Fitting a minibinder to a short-chain dehydrogenase

A protein surface that mixes oily side chains with charged ones poses an awkward problem. Covering the oily groups is favorable, but any charge covered along with them loses water and needs a new partner. Our target, a short-chain dehydrogenase from Chitinophagaceae, has such a site, with phenylalanines and an isoleucine lying among arginines, lysines and acidic residues.

The target sequence, possibly one domain of the protein, is: MTTEQIEKFLEKNAIHETPVKVSFKTRKPVVGIFITKGDYSDLKSKNFWRIVGESNLESYSKSKDMNLARIFSGSEMTKLSIL

The starting binder, a helical minibinder of 84 residues, is: SVEAEIARLINQGERLLTQLVEVIMKLAKAMGGRDKRLEKRLFKQTHQLNAADDKASTIAEYKQVVTDTKALIAEAEANLAKWQ

A model of the two together, with the target as the first chain:
């Protein structure tokens, strides 16, 4: 997906910290929440996105540690859907 | 246990992915695209590291991806140091 496609999806949905199912070309889907704080603008300029997976959501909510988010390339993403 | 070692390696891989992306961003700023081959290698490695959770059938395969990532980060950091 392009940066614009992903950004448009997040503008519609991301404000509510809603889990998103992210489908990929070469790996199984990831369910998580996109992080739109910190280095979001810098990463987005290269089509990179921080996603906190379901297994790390509780830890992230307590610590706000950005390292609990995993970074993915939007070029490897094929679909975003709300769960 | 084997399961615990896999979990530890996956956590290490997530931290390395953050470092890898940070190096890509620094390289782009410092070199203005002068070393596009290194940038492409770094981008490709992000895909390999992200796919390793699904693709690696053994600890050894995952360790190889981690080793390759560390080596590539070290190469990129050495190049950045030359520009300081």
């Amino acid at each position: 997906m392009t940066t614009e496609q992903i950004e448009k999806f997040l503008e519609k949905n991301a404000i509510h910290e809603t889990p998103v199912k992210v489908s990929f070309k070469t790996r199984k889907p990831v369910v998580g929440i996109f992080i739109t704080k910190g280095d979001y603008s810098d990463l987005k300029s290269k089509n990179f996105w921080r996603i906190v997976g379901e297994s790390n959501l509780e830890s992230y909510s307590k610590s706000k540690d950005m390292n609990l988010a995993r970074i993915f390339s939007g070029s490897e993403m094929t679909k975003l859907s709300i769960l | 246990s084997v399961e615990a070692e896999i979990a530890r390696l996956i956590n290490q891989g997530e931290r390395l992915l953050t470092q890898l992306v940070e190096v890509i961003m620094k390289l782009a700023k410092a070199m203005g695209g002068r070393d596009k081959r290194l940038e492409k290698r770094l981008f490709k490695q992000t895909h390999q590291l992200n796919a390793a959770d699904d693709k690696a059938s053994t600890i050894a395969e995952y360790k190889q991806v981690v080793t390759d990532t560390k080596a590539l980060i070290a190469e990129a950091e050495a190049n950045l140091a030359k520009w300081q």

All structures and effects on binding described here are computed predictions, not laboratory measurements. Each mutant is made from the best binder so far, called the template, and compared with it.

What happens with p.Asn50Arg? In the binder's second helix, Asn50 hydrogen bonds with the target's Arg27, Arg70 and the backbone of Ile71, and rests against its Phe72. The predicted effect is negative. The mutant has no reliable pose, plausibly because a long, positive side chain fits poorly beside two target arginines.

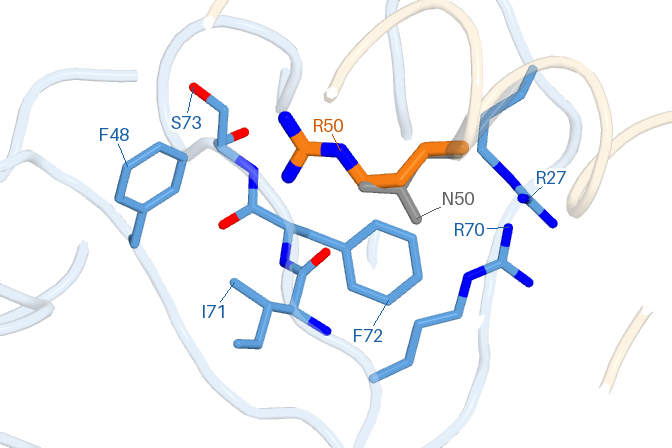
The p.Asn50Arg mutant on the template's pose, with the old side chain gray, the new one orange, and target residues including Arg27, Arg70 and Phe72 blue. These views use one predicted model apiece and draw its polar contacts as dashes; the text follows the consensus of the predictions, so the two can differ.

How does p.Ile24Arg fare? Ile24, in the binder's first helix, lies against the target's Phe48. Here the predicted effect is strongly negative, and the binder cannot be placed with confidence. A charged group is probably a poor replacement for hydrocarbon beside this ring.

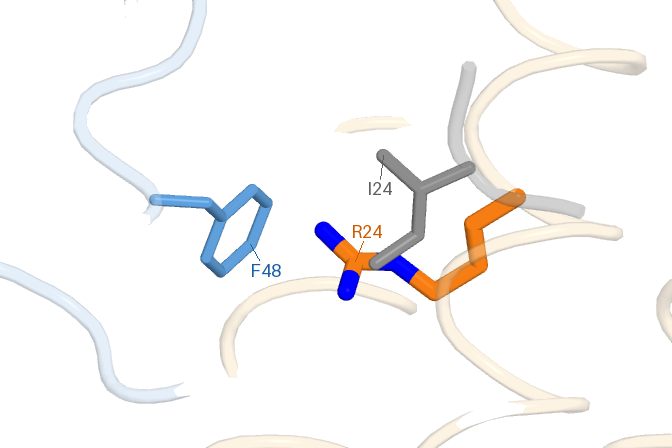
The p.Ile24Arg mutant on the template's pose, with target Phe48.

Does an acid, p.Asn50Glu, suit the spot where binder Asn50 bonds to target Arg27 and Arg70? The predicted effect is strongly negative, again without a dependable pose. Since neither charge works, the likely issue is fit: the short, neutral amide makes hydrogen bonds that longer side chains may be unable to reproduce.

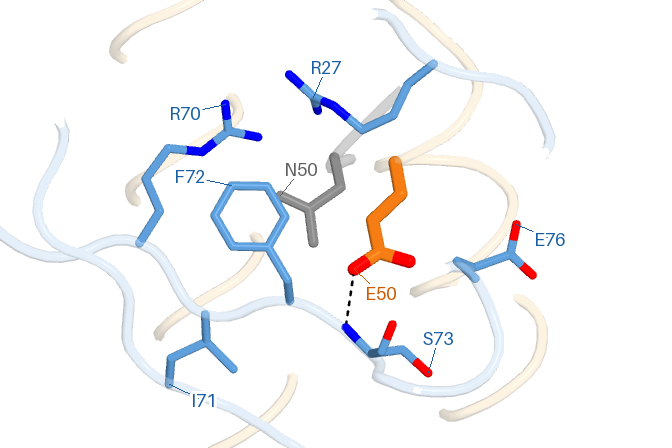
The p.Asn50Glu substitution among target residues including Arg27, Arg70 and Glu76.

What about p.Glu14Asp, which shortens a first-helix acid resting on target Arg70? The predicted effect is neutral, and the template stays. Asp14 forms a salt bridge with that arginine, while a backbone hydrogen bond between binder Asn50 and the same arginine disappears. Gain and loss may cancel.

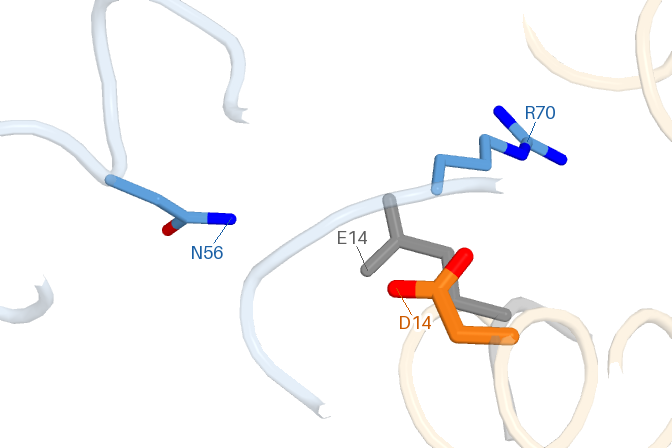
The p.Glu14Asp substitution with target Asn56 and Arg70.

What does p.Asp53Gly do? Asp53, in the binder's second helix, makes salt bridges to target Arg27 and Arg70. The effect is predicted to be neutral, so glycine is not kept. Gly53 only grazes target Thr26, and other contacts rearrange: binder Thr18 gains a hydrogen bond to the backbone of target Ile71, while binder Leu17 leaves that residue. The salt bridges appear replaceable.

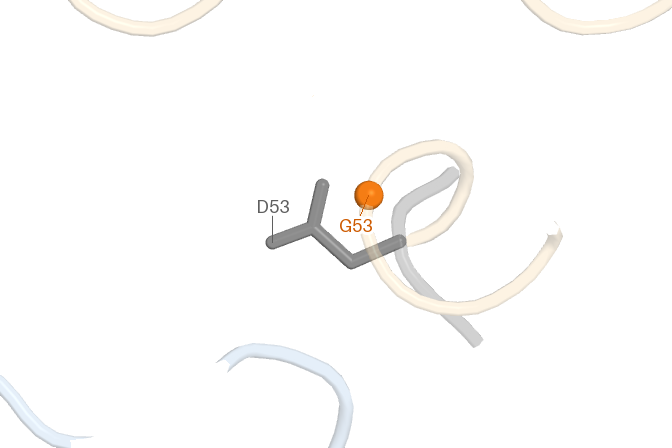
The p.Asp53Gly site, with the template laid onto the mutant's pose.

Does p.Gln48Arg matter, at a second-helix position with no stable target contact? Its predicted effect is neutral, and it is set aside. The arginine finds no lasting partner either, and binder Phe43 loses contact with target Lys46 at no apparent cost.

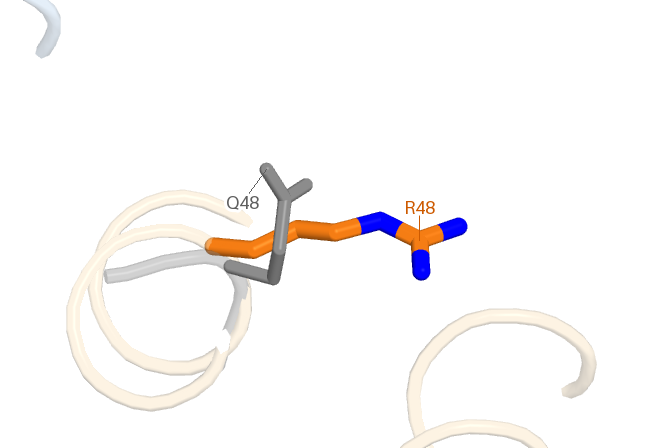
A close-up of p.Gln48Arg.

And p.Lys29Arg, where the binder's first-helix lysine just brushes target Asp42? Predicted binding is essentially unchanged, leaving the template in place. Arginine keeps the charge and makes no steady contact, as might be expected at the fringe of an interface.

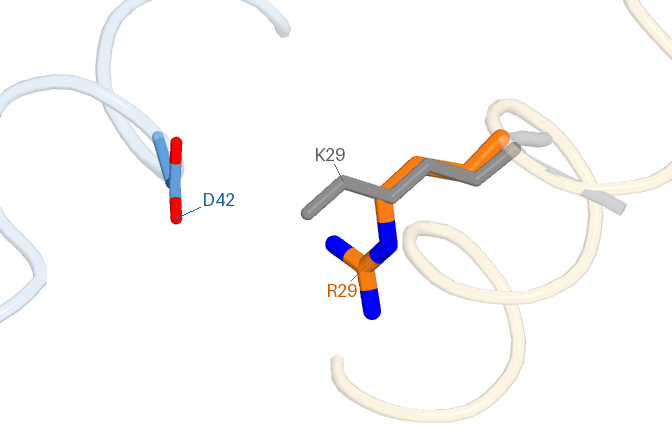
The p.Lys29Arg substitution with target Asp42.

What follows from p.Met25Gln? Met25, in the binder's first helix, nestles against target Asp42 and Lys46. The predicted effect is negative, and no trustworthy pose emerges. Although both neighbors are charged, methionine probably lies along their carbon portions, where a polar amide would be less at home.

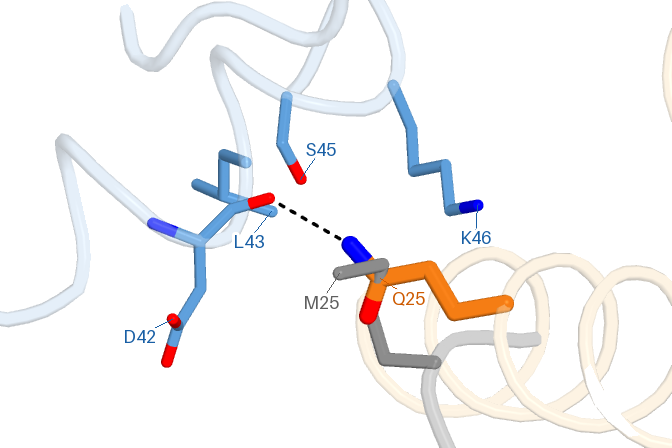
The p.Met25Gln substitution with target Asp42, Leu43, Ser45 and Lys46.

How does p.Asn50Leu compare, putting a similarly sized hydrocarbon where the binder's asparagine bonds to target Arg27, Arg70 and Ile71? A negative effect is predicted, with the pose uncertain. Leucine's side chain cannot hydrogen bond, which suggests that this template relies on the asparagine's polar contacts.

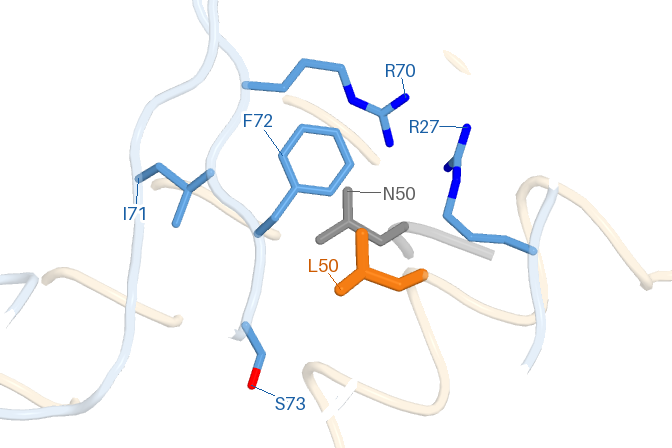
The p.Asn50Leu substitution among target residues including Arg27, Arg70 and Ile71.

What comes of p.Thr69Ile? Thr69 sits in the binder's third helix and has no stable contact with the target. The predicted effect is strongly positive, and this mutant becomes the template. Ile69 makes no steady contact either, but the pose shifts. Binder Asn11 gains hydrogen bonds to target Arg70, and binder Glu14 gains a salt bridge to target Arg27. Meanwhile the binder's Leu17, Ile24 and Phe43 lose their respective contacts with target Ile71, Phe48 and Lys46. Isoleucine may alter how the helices pack together, but the contacts alone do not explain the gain.

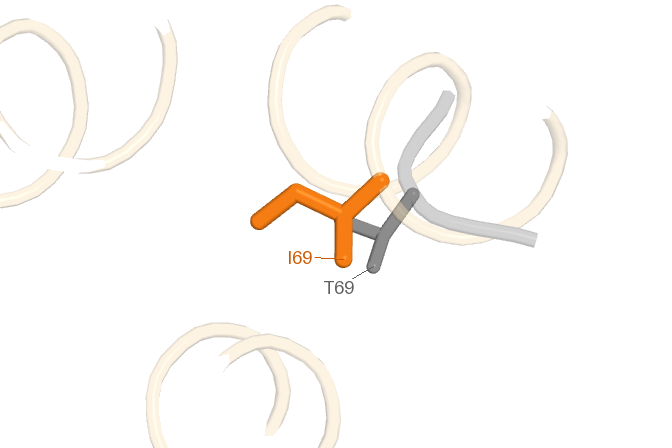
A close-up of p.Thr69Ile.

Where does p.Asp53Phe lead? In the shifted pose, binder Asp53 leans on target Arg27 and hydrogen bonds to the backbone of target Lys28. The predicted effect is positive, and the substitution is carried forward. Phe53 itself hardly reaches Arg27. Elsewhere, binder Glu22, Phe43 and Thr46 settle against target Ile71, Lys46 and Phe48, respectively, while binder Asn11 and Glu14 lose their bonds to target Arg70. The benefit seems indirect and, as with glycine earlier, the acid appears dispensable.

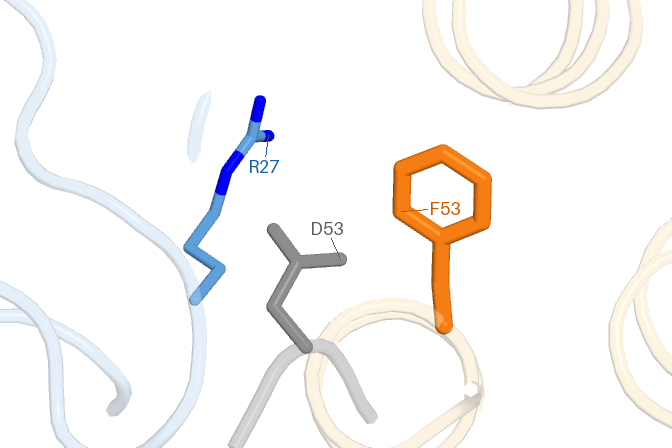
The p.Asp53Phe substitution with target Arg27, the template laid onto the mutant's pose.

What does a ring do in the first helix, with p.Glu22Phe? Binder Glu22 forms a salt bridge with target Arg50 and touches target Ile71. The predicted effect is strongly negative. Phe22 merely skims the target's Asp39 and Arg50, and binder Glu14 switches its salt bridge from target Arg27 to Arg70. The ring apparently gives up a useful charge pair and finds little to cover in return.

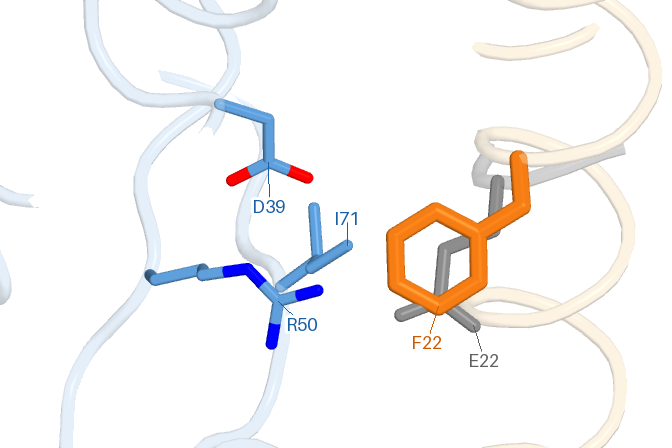
The p.Glu22Phe substitution with target Asp39, Arg50 and Ile71.

How about p.Lys55Thr? Lys55, in the binder's second helix, lies against target Thr26 and shares a backbone hydrogen bond with it. This has a negative predicted effect. Thr55 hydrogen bonds to Thr26 but loses the packing, and binder Thr18 and Glu22 slip off target Arg70 and Ile71. A new salt bridge from binder Asp54 to target Arg27 seemingly cannot make up for the looser fit.

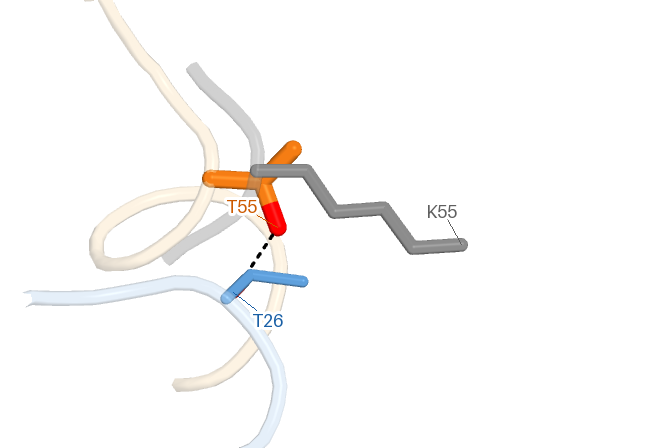
The p.Lys55Thr substitution with target Thr26.

What is the result of p.Thr18Tyr? Thr18, in the binder's first helix, touches target Arg70 and Ile71 and hydrogen bonds to the latter's backbone. A strongly negative effect is predicted. Tyr18 reaches the target's Arg50, Met66, Asn67 and Ile71, hydrogen bonding to Arg50, but the backbone bond is gone and neighboring contacts reshuffle. Touching more residues probably counts for less here than a small side chain's precise fit.

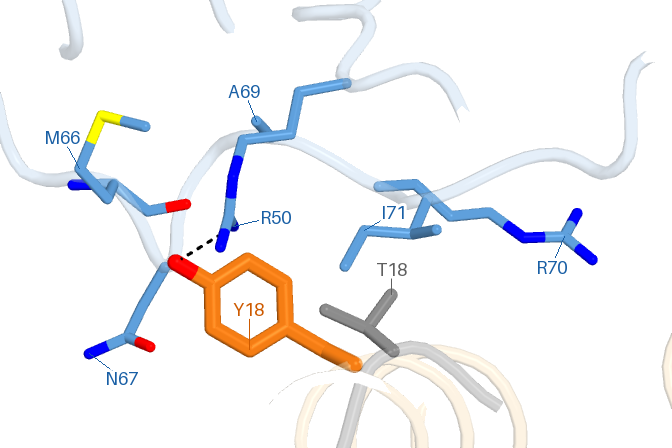
The p.Thr18Tyr substitution among target residues including Arg50, Met66, Asn67 and Ile71.

Does p.Arg15Lys change things? Arg15, in the binder's first helix, rests against target Arg70, bringing like charges together. The predicted effect is neutral, and arginine stays. Lysine keeps both the contact and the potential repulsion, which probably explains the similar result despite small changes elsewhere.

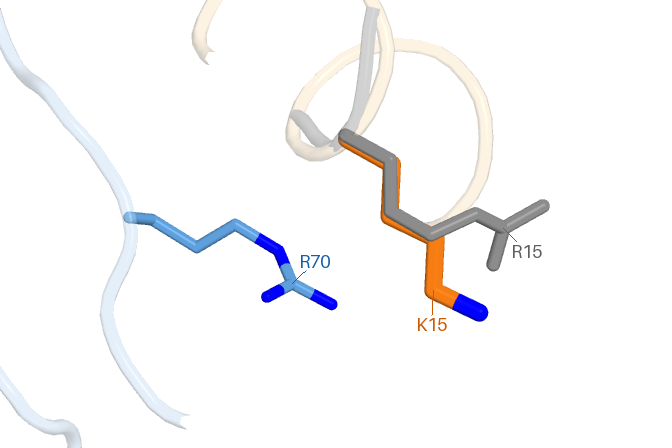
The p.Arg15Lys substitution with target Arg70.

What happens with p.Val21Tyr, at a first-helix valine that sits against target Phe48 and Ile71? The effect on predicted binding is strongly negative, with no convincing pose. Valine likely fills a tight nonpolar space that cannot take a large ring tipped with a hydroxyl.

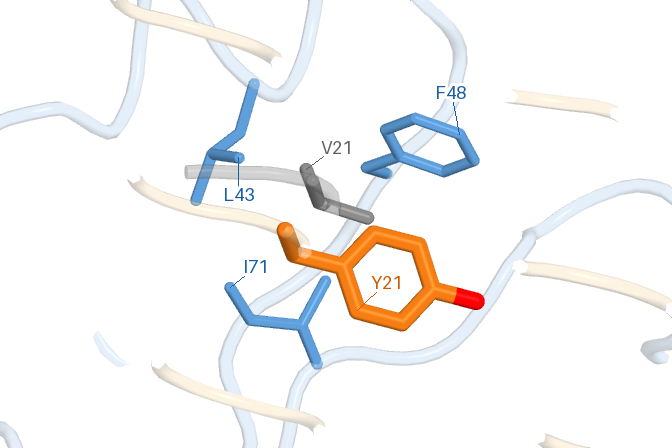
The p.Val21Tyr substitution with target Leu43, Phe48 and Ile71.

How does p.Asn50Phe fare? In the present template, binder Asn50 touches only target Ser73. The predicted effect is positive, making this the new template. Phe50 spreads across the target's Phe48, Ile71, Phe72 and Ser73. Binder Asn11 and Glu14 regain their bonds to target Arg70, though some packing elsewhere is lost. Arginine, glutamate and leucine were tried when the asparagine still held a hydrogen bond network. With that network already gone, a ring can probably cover the nonpolar patch at little cost. Because the templates differ, this is no direct comparison of phenylalanine with leucine.

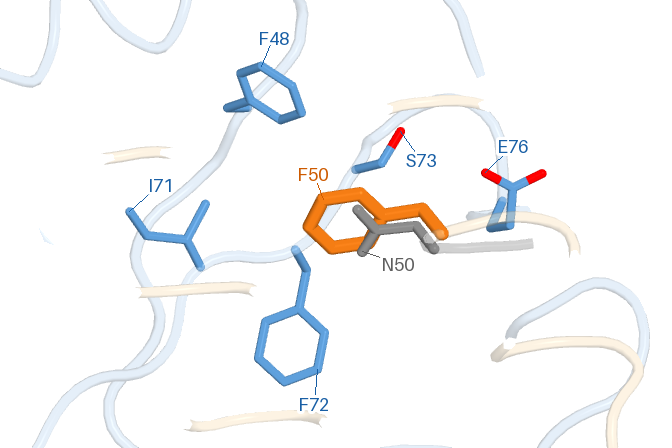
The p.Asn50Phe substitution among target residues including Phe48, Ile71, Phe72 and Ser73.

What of p.Gly13Ile, at a first-helix glycine with no lasting target contact? The predicted effect is neutral, so it is not adopted. Ile13 also stays clear of the target. Farther away, binder Phe53 meets target Arg27, and binder Asp54 touches target Lys25 but nears the like-charged target Glu76, changes that may offset each other.

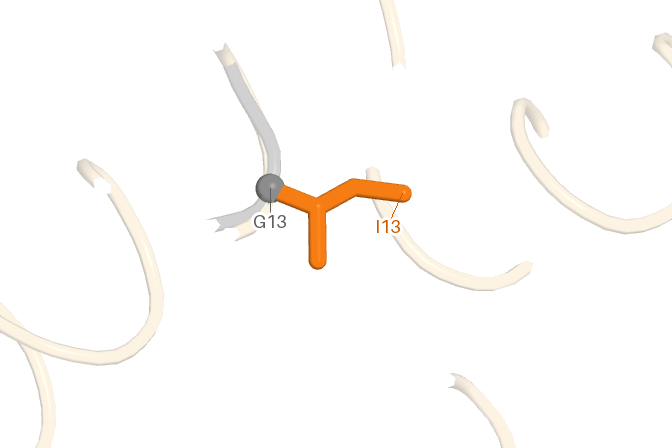
A close-up of p.Gly13Ile.

The best design overall is p.Asn50Phe + p.Asp53Phe + p.Thr69Ile. Relative to the start, its predicted effect is strongly positive, and its interface is modelled with confidence.

Its sequence is: SVEAEIARLINQGERLLTQLVEVIMKLAKAMGGRDKRLEKRLFKQTHQLFAAFDKASTIAEYKQVVTDIKALIAEAEANLAKWQ

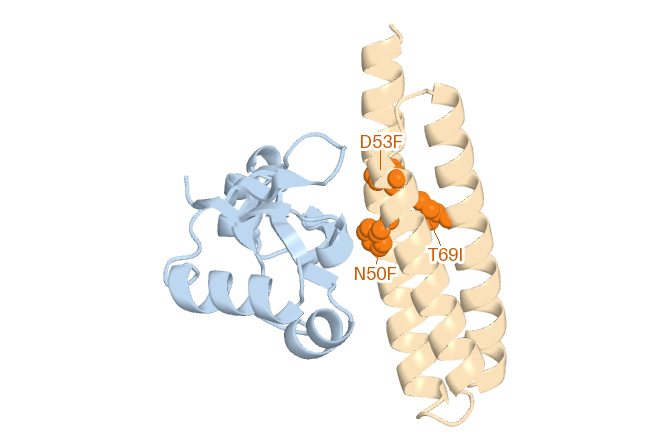
The final complex, with the target pale blue, the binder pale orange and the substituted side chains as orange spheres.

So what does this target want? The predictions favor a nonpolar center over its Phe48, Ile71 and Phe72. The binder supplies this with compact Val21 and, in the final pose, aromatic Phe50, supported by Phe43, Thr46 and His47. Alongside them, the predictions favor a small hydrogen bonding residue at binder position 18, for the backbone of target Ile71, and methionine over glutamine at binder position 25.

Around that center, the favored design offers polar partners. The binder's Glu14 pairs with target Arg27 and Arg70, its Glu22 with target Arg50, and its Glu39 with target Lys46. Binder Asn11 bonds to target Arg70, and binder Asp54 to the target loop at Thr26 and Arg27, although several of these positions were never varied. Lysine is preferred to threonine at binder position 55, while the binder's Phe53 and Ile69 seem to help indirectly.

The predictions disfavor large rings at binder positions 18, 21 and 22 and, in the starting pose, arginine at position 24 or a charge or leucine at position 50. They also favor rechecking each position when the pose moves, since the side chain it needs can change with its neighbors.